Client: The target is N-(5'-phosphoribosyl)anthranilate isomerase from Verrucomicrobiota.

Target sequence: MCGLTSLRDARYAEQCGADYLGFILHRRSPRFVSPERFFEMRPALPPQKKVAVVVEPDEELLGEMLEAGFDFFQVHFRHTVEPALLRHWSTALRGERLWLAPKLPPGEDVPEAWFPLCAAVMLDTFSPDKFGGTGEVGDWAKFARHRVRYPTQQWILAGGLGPDNIGEAVRASGARFVDVNSGVEAAPGVKDLRKLERFTAELARARAALA

Starting minibinder: MAKIKFTPEERKKYEEMLKQLGAEPKDESDEELAARAIEVALNSPEAAKKPDIAWQILLDMEFKELEAKQ

The two are predicted to dock like this:
């Protein structure tokens, strides 16, 4: 569960069986939570693992989020960043806590060189251009190909998931680990318990059908 | 100061995303389009209803700013 801004919504996520609680540390996000605010919230948060969601963090942010007490770090980045920067993030955050979230062109695959650097790779299959041009139709298939080809790598499916599409998304992608944000919100940064309950019910049905 | 640049294909993409957020295309420079895209993603009532599109705009504009700085 990503984009949490309040203790209430963290509680909803826990009640619905979320394994991870994600907090966006990007100042431009309407769901921004500062490292200091997270630190203040932390004693009252549910026991689930806490994920810092960041965009190409600099040295200052790396230090702040390490001090704030997150368990995992989801790093969004351009696929064109220097390999040395990926290695730096892996070293600084420790690779077993690092989730790489690349912005990949539709025709490009995840380089194998990234796998030793992280614990998981997140693929965002949301197409802002739902009317073509981004390869949205094939994005769940791309996820499935990576998962099958590299079965020892942890893969996280993200992007526009909600109650109305999670069943098809799981069937088409084979994803075992999913991320949800806006598809379960009543308003930006405010979670909707009914949508959360629907999402988890549809996810459970899809997983049962695959078993 | 570094300048944001879009390919023609990128301009079409972002103009279409903005249209989905209720903002019609304008005759504007790449820098003006980037600034307006951020404004719409943060403040538009339609962006509140389509937060995945808004997030992708904010993320892509951040990446464009990082590219421009090199």

Consultant: All structures and outcomes here are computed, with each sequence change judged from a predicted interface rather than a measurement.

Client: The first candidate changes the binder by p.Gln20Lys and p.Gln56Asn. What happens?

Consultant: Gln20 hydrogen-bonds to the backbone of target Pro128 and rests against target Phe131, while Gln56 bonds to target Lys103. The candidate ranks about the same, so the starting design remains our reference, the best so far. Both replacements preserve those contacts, and Asn56 also meets target Phe126, suggesting that the new side chains do much the same job.

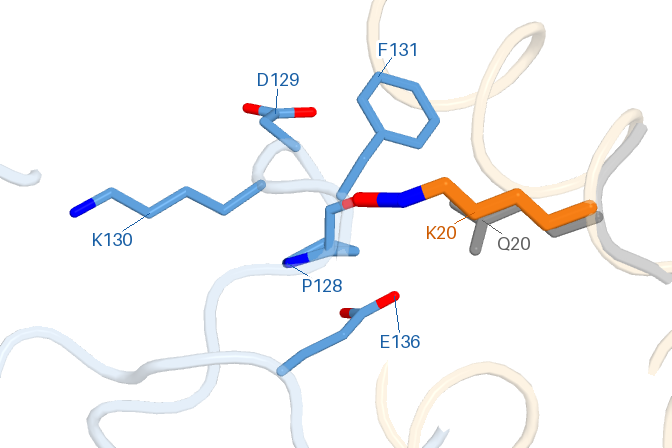
Substitution p.Gln20Lys near target Pro128 and Phe131, with the old side chain gray, the new one orange and target residues blue. Throughout, dashed lines are the polar contacts of just the one model drawn; the discussion ignores those that don't recur across predictions.

Client: What about p.Ala34Gly with p.Leu42Gln?

Consultant: Both are in the binder's second helix, where Ala34 has no lasting target contact and Leu42 only grazes target Arg28 and Pro30. This candidate ranks far better and becomes the reference. Gly34 stays off the target, but Gln42 hydrogen-bonds to the Arg28 backbone, which a leucine side chain cannot do. Binder Asp52 also gains a bond to the backbone of target Gly160, and binder Trp55 reaches target Val55 and His76. The fourth helix may be seating better, though neither substitution can be credited alone.

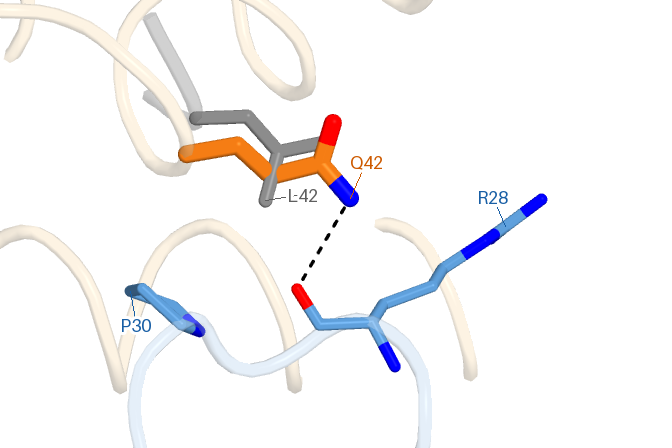
Substitution p.Leu42Gln beside target Arg28 and Pro30.

Client: How do p.Pro51Lys, p.Asp52Ser and p.Phe63Trp fare?

Consultant: All lie in the fourth helix. Pro51 touches target Arg31, Asn181 and Ser182, and Asp52 bonds to target Gly160 and Ser182. Phe63 nestles among target Val55, Glu56, His76, Phe77, Arg78 and Lys103. The candidate is much less likely to bind, by the model, and has no reliable placement. Lysine may repel Arg31, serine may fall short of aspartate's partners, or tryptophan may fit the pocket poorly.

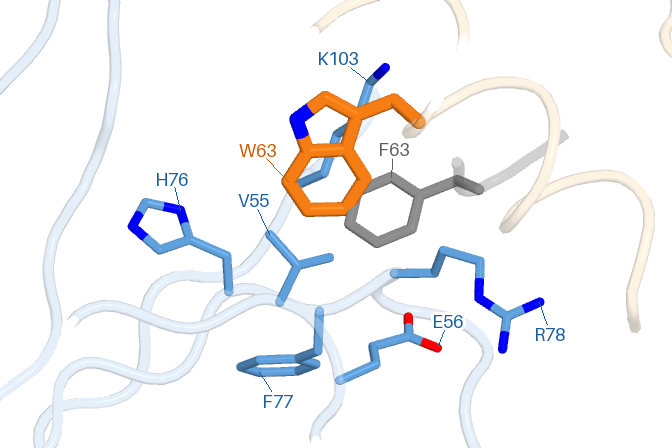
Substitution p.Phe63Trp among target Val55, Glu56, His76, Phe77, Arg78 and Lys103.

Client: And p.Trp55Leu, p.Leu58Glu and p.Asp60Gln?

Consultant: Binder Trp55 covers target Ile24, His26, Val55 and His76. Leu58 leans on target Arg28 and Ser29, and Asp60 forms a salt bridge with target Lys103. The combination is predicted to diminish binding sharply, leaving the binder's position uncertain. Shrinking the ring, charging a nonpolar contact and neutralizing the bridge could each contribute.

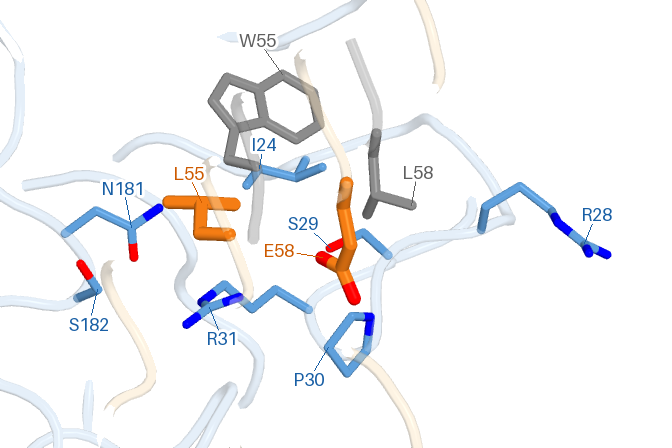
Substitutions p.Trp55Leu and p.Leu58Glu near target Ile24, Arg28 and Ser29.

Client: What follows from p.Lys50Asn with p.Ile53Leu?

Consultant: Lys50, in the loop before the fourth helix, has no persistent target partner, while Ile53 lies against target Phe126. The pair ranks far worse, with no dependable bound arrangement. The old contacts do not explain so large a loss, although the loop change might disturb how the helix begins.

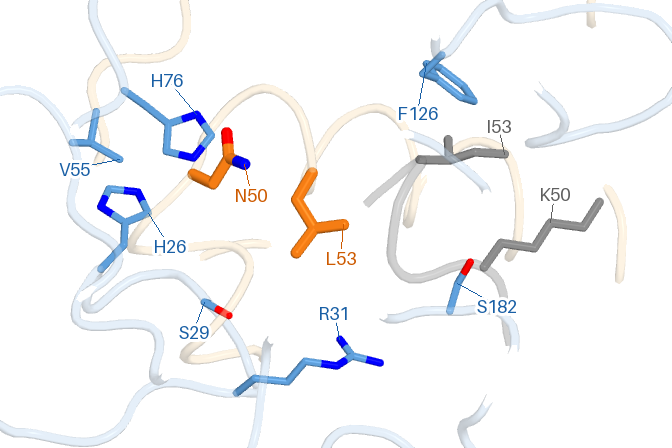
Substitutions p.Ile53Leu and p.Lys50Asn laid onto the reference pose, with target Phe126 and Ser182.

Client: Suppose we take p.Asp60Ser, p.Glu62Leu and p.Glu65Arg?

Consultant: Asp60 pairs with target Lys103, and both glutamates with target Arg28. Glu62 also touches target His26 and Val55. The modelled interaction gets much weaker, and no trustworthy pose emerges. Charge is a plausible cause, since these acids face basic residues and Arg65 would put a positive charge near Arg28.

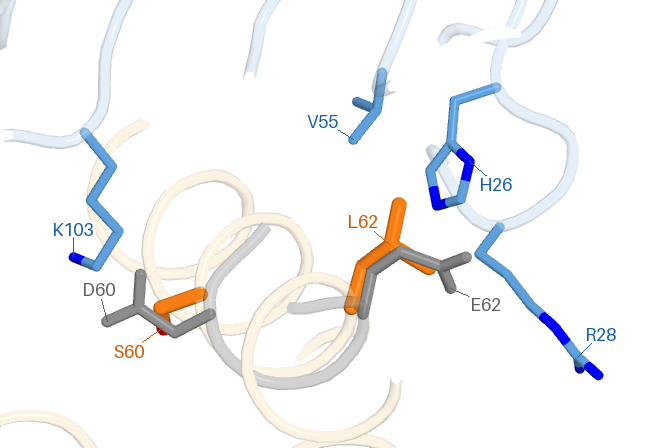
Substitutions p.Glu62Leu and p.Asp60Ser with target His26, Arg28, Val55 and Lys103.

Client: Where do p.Gln20Ile, p.Ile53Leu and p.Gln56Asn lead?

Consultant: In this reference, Gln20 bonds to the backbone of target Gly132, Ile53 touches target Phe126, and Gln56 bonds to target Lys103 and Asp124. The ranking is essentially unchanged, and the reference stays. Ile20 and Leu53 both meet target Phe131, with Leu53 retaining Phe126. Asn56 keeps Lys103 and touches Phe126 but loses Asp124. Nonpolar gains may offset the lost hydrogen bonds. Leucine is tolerated here, which casts suspicion on p.Lys50Asn in the earlier pair.

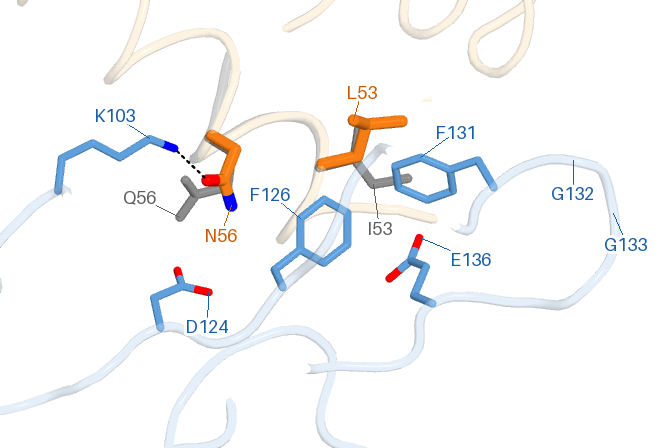
Substitutions p.Gln56Asn and p.Ile53Leu near target Lys103, Asp124, Phe126 and Phe131.

Client: What of p.Asp52Asn, p.Glu65Pro and p.Leu66Tyr?

Consultant: Asp52 bonds to target Gly160 and Ser182, Glu65 pairs with target Arg28, and Leu66 contacts target Glu56 and Arg78. This candidate is expected to be a far weaker binder, and the model cannot place it with confidence. Proline may break the helix as well as the salt bridge, while neutral asparagine may accept hydrogen bonds less well than aspartate.

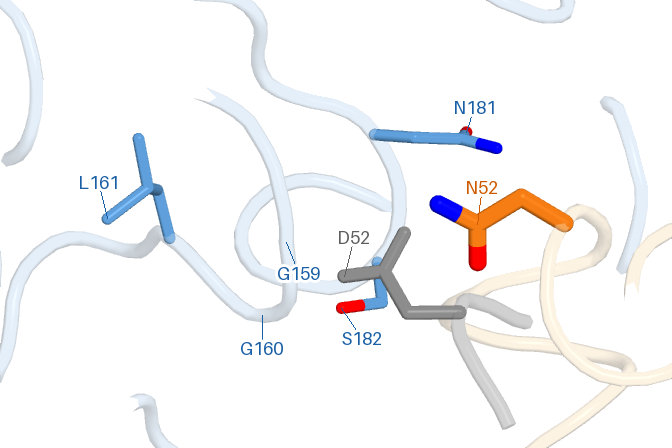
Substitution p.Asp52Asn laid onto the reference pose beside target Gly160, Asn181 and Ser182.

Client: How about p.Met17Tyr, p.Gln56Arg and p.Glu65Ser?

Consultant: Met17, in the first helix, rests on target Pro128. Gln56 bonds to target Lys103 and Asp124, and Glu65 pairs with target Arg28. The candidate ranks far worse. Tyr17 keeps Pro128, and Arg56 forms a salt bridge with Asp124 and bonds to the backbone of target Phe126. However, the Lys103 bond disappears and Ser65 has no steady partner. Those losses, or arginine's charge near Lys103, may outweigh the new contacts.

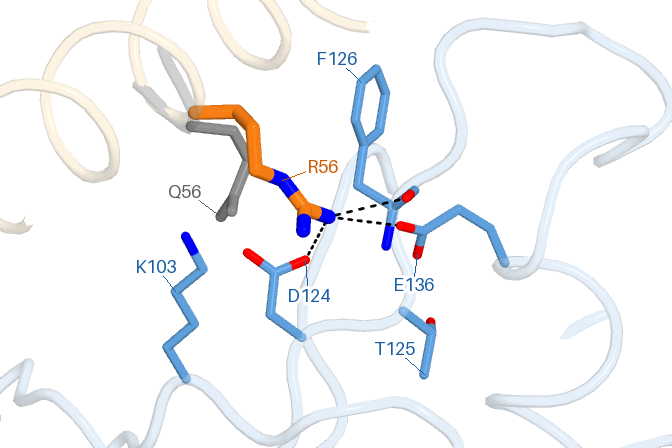
Substitution p.Gln56Arg with target Lys103, Asp124 and Phe126.

Client: What do p.Trp55His and p.Phe63Asp do?

Consultant: Both original binder rings lie against target Val55 and His76, with Phe63 extending to target Phe77 and its neighbours. Predicted binding falls steeply, and no convincing pose remains. Histidine offers less nonpolar surface, and aspartate would bring a negative charge into a sheltered spot near target Glu56, so either could be costly.

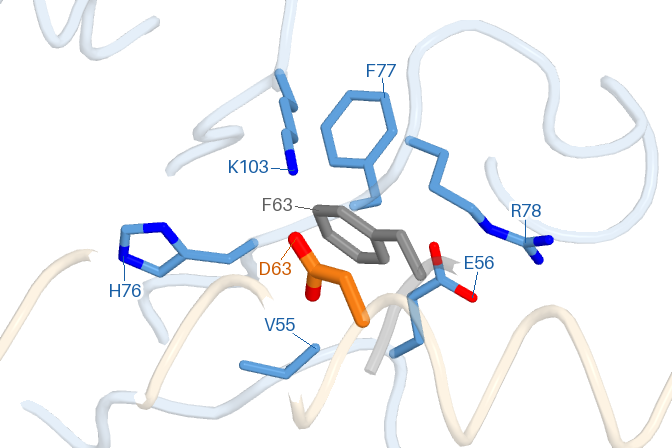
Substitution p.Phe63Asp among target Val55, Glu56, His76 and Phe77.

Client: And p.Phe63Leu, p.Leu66Ala and p.Glu67Ser?

Consultant: Phe63 fills its pocket, Leu66 touches target Glu56 and Arg78, and Glu67 also meets Arg78. By the model, binding becomes much less likely, with the binder's location unresolved. Every replacement is smaller, so this end of the helix probably loses too much contact surface.

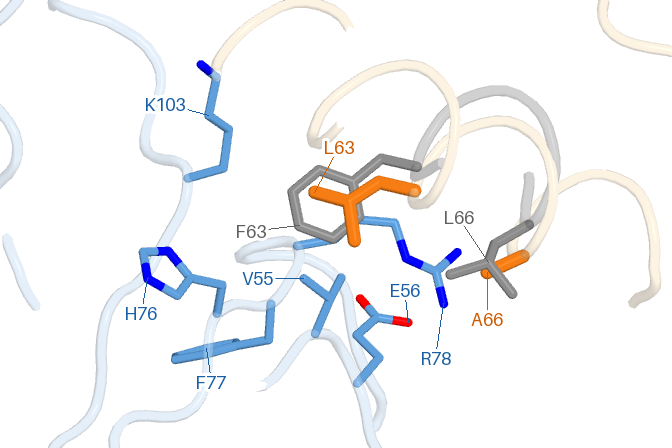
Substitutions p.Phe63Leu and p.Leu66Ala near target Glu56, Phe77 and Arg78.

Client: What is the effect of p.Lys13Glu with p.Leu66His?

Consultant: Lys13, in the first helix, has no stable target contact in the reference, and Leu66 lies against target Glu56 and Arg78. The pair ranks worse. Glu13 also lacks a partner, while His66 hydrogen-bonds to Glu56 but leaves Arg78. Binder Asp52 also fits less closely against target Gly160. The new bond may not repay the lost packing, though the charge reversal could matter too.

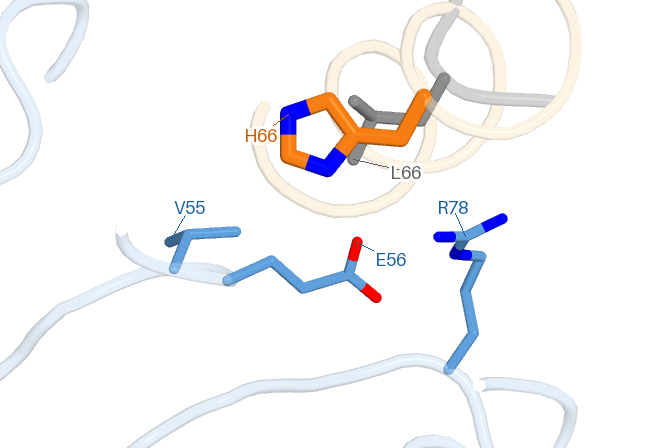
Substitution p.Leu66His beside target Val55, Glu56 and Arg78.

Client: What happens with p.Gln56Leu, p.Glu62Gln and p.Phe63Asp?

Consultant: Gln56 bonds to target Lys103 and Asp124, Glu62 pairs with target Arg28, and Phe63 occupies the pocket by target Phe77. The modelled interaction weakens greatly, without a credible placement. Aspartate at 63 is again a suspect, but the other substitutions remove hydrogen-bonding groups and a charge.

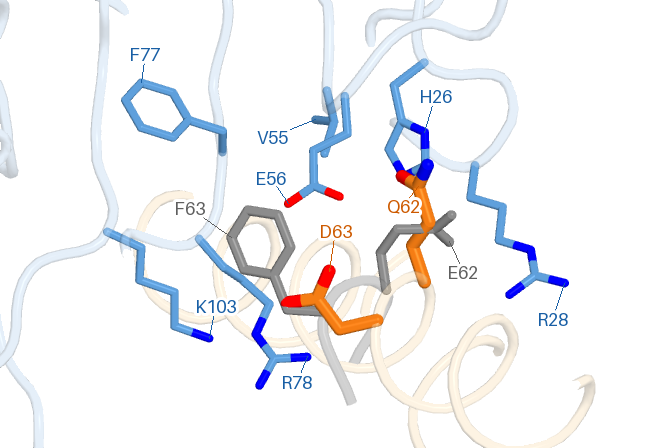
Substitutions p.Phe63Asp and p.Glu62Gln with target His26, Arg28, Glu56 and Phe77.

Client: How do p.Lys3Gly, p.Gln20Ile and p.Ile53Leu compare?

Consultant: Lys3, near the binder's N-terminus, has no regular target contact. Gln20 bonds to the backbone of target Gly132, and Ile53 touches target Phe126. Together the substitutions are predicted to boost binding, making this the reference. Ile20 meets target Phe131 and Leu53 spans both phenylalanines, a sensible match of nonpolar surfaces. That pair made no net difference alongside p.Gln56Asn, so keeping Gln56 may matter. So might Gly3, although it gains no contact.

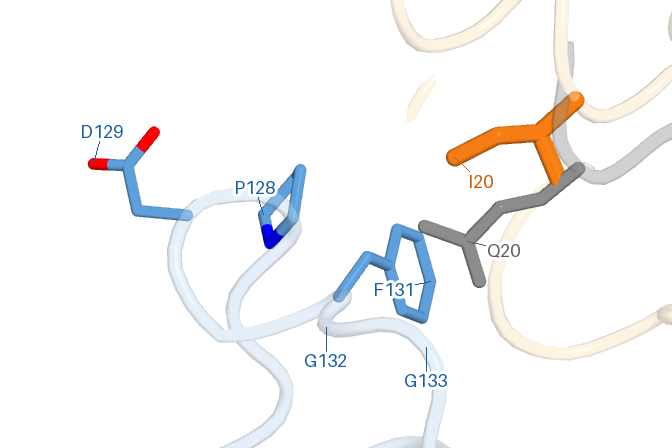
Substitution p.Gln20Ile near target Pro128, Phe131 and Gly132.

Client: What about p.Leu59Met and p.Glu67Arg?

Consultant: Leu59 sits against target Val55 and His76, while Glu67 just brushes target Arg78. A much weaker binder is expected. Met59 retains only His76, Arg67 remains at the edge of Arg78, and binder Gln56 loses its bond to target Lys103. Leucine's branched shape may fit better, and the arginines may repel each other.

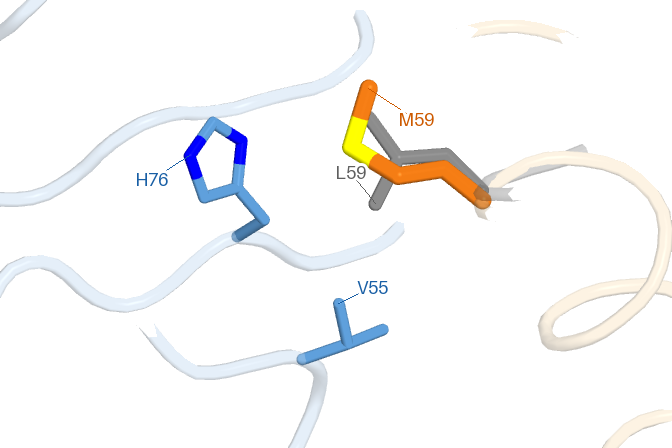
Substitution p.Leu59Met beside target Val55 and His76.

Client: And p.Gln42Asp, p.Leu53Phe and p.Asp60Gln?

Consultant: Gln42 bonds to the backbone of target Arg28, Leu53 contacts target Phe126 and Phe131, and Asp60 pairs with target Lys103. This candidate ranks far worse and cannot be positioned reliably. Aspartate may miss the backbone bond, phenylalanine may crowd the rings, and glutamine cannot form the salt bridge.

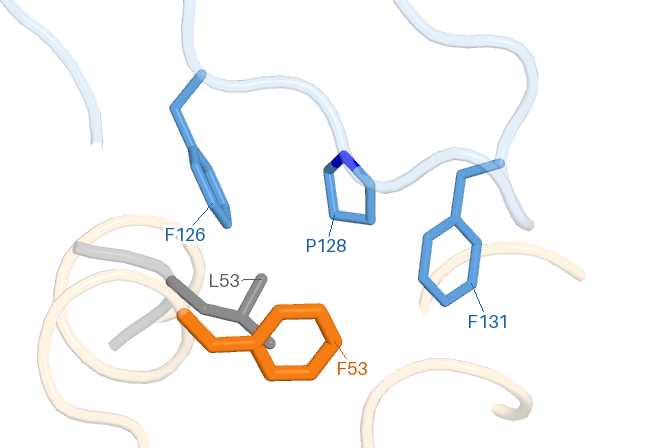
Substitution p.Leu53Phe with target Phe126, Pro128 and Phe131.

Client: What comes of p.Pro51Asp with p.Gln56Met?

Consultant: Pro51 touches target Arg31 and Ser182. Gln56 bonds to target Lys103 and Asp124 and meets target Phe126. Predicted binding holds roughly level, so the reference stands. Asp51 keeps proline's partners and adds a hydrogen bond to target Asn181, while Met56 gives up its polar bonds and lies against target Phe126 and Pro128. Glutamine's bonds thus seem dispensable, at least with these compensations.

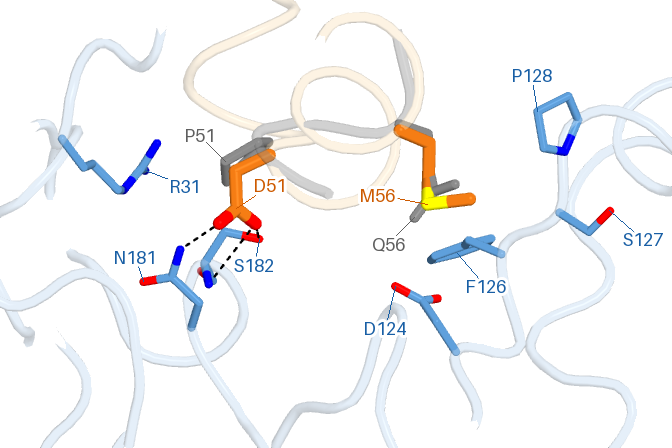
Substitutions p.Pro51Asp and p.Gln56Met near target Arg31, Phe126, Pro128 and Asn181.

Client: How do p.Phe63Trp, p.Glu65Asp and p.Leu66Ile fare?

Consultant: Phe63 sits in the pocket that includes target His76, Glu65 pairs with target Arg28, and Leu66 touches target Glu56. The modelled interaction gets far weaker. Asp65 and Ile66 keep their partners, Trp63 bonds to Glu56 but loses His76, and binder Glu67 gains a salt bridge with target Arg78. At the helix's other end, Pro51 leaves target Arg31, and Asp52 loses its bond to target Ser182 and its close fit against Gly160. The larger ring may shift the whole helix, though it is not changed alone.

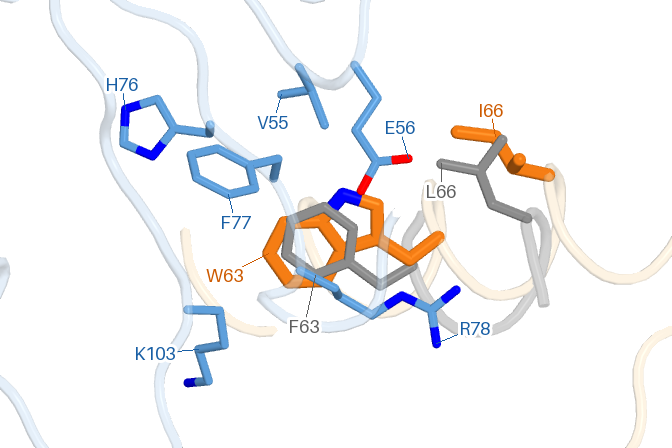
Substitutions p.Phe63Trp and p.Leu66Ile near target Glu56, His76 and Arg78.

Client: Which design is best overall?

Consultant: The one carrying p.Lys3Gly, p.Gln20Ile, p.Ala34Gly, p.Leu42Gln and p.Ile53Leu. It ranks far better than the start and has a confidently predicted interface.

Final sequence: MAGIKFTPEERKKYEEMLKILGAEPKDESDEELGARAIEVAQNSPEAAKKPDLAWQILLDMEFKELEAKQ

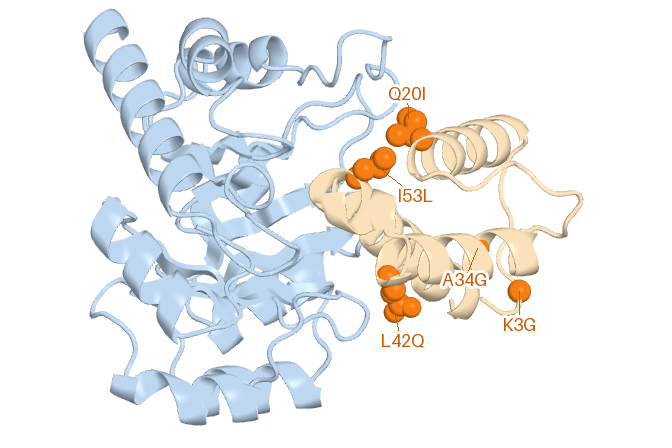
The final complex, with the target pale blue, the binder pale orange and side chains that differ from the start as orange spheres.

Client: What does this target want from a binder?

Consultant: The predictions favor an intact fourth helix with Trp55, Leu59 and Phe63 over target Val55 and His76, flanked by Leu58 and Leu66. They favor acids facing the target's basic residues, Asp60 at Lys103 and Glu62 and Glu65 at Arg28, with Asp52 bonding to target Gly160 and Ser182. Around this core, binder Gln42 suits the Arg28 backbone, and nonpolar Ile20 and Leu53 suit target Phe131. Binder positions 20, 51 and 56 allow some variety.

Because every candidate combines substitutions, these individual preferences are inferences. The predictions argue against neutralizing or reversing those acids, shrinking the aromatic anchors, enlarging Phe63, putting proline late in the helix, or assuming that a residue without target contacts, such as Lys50, is free to change.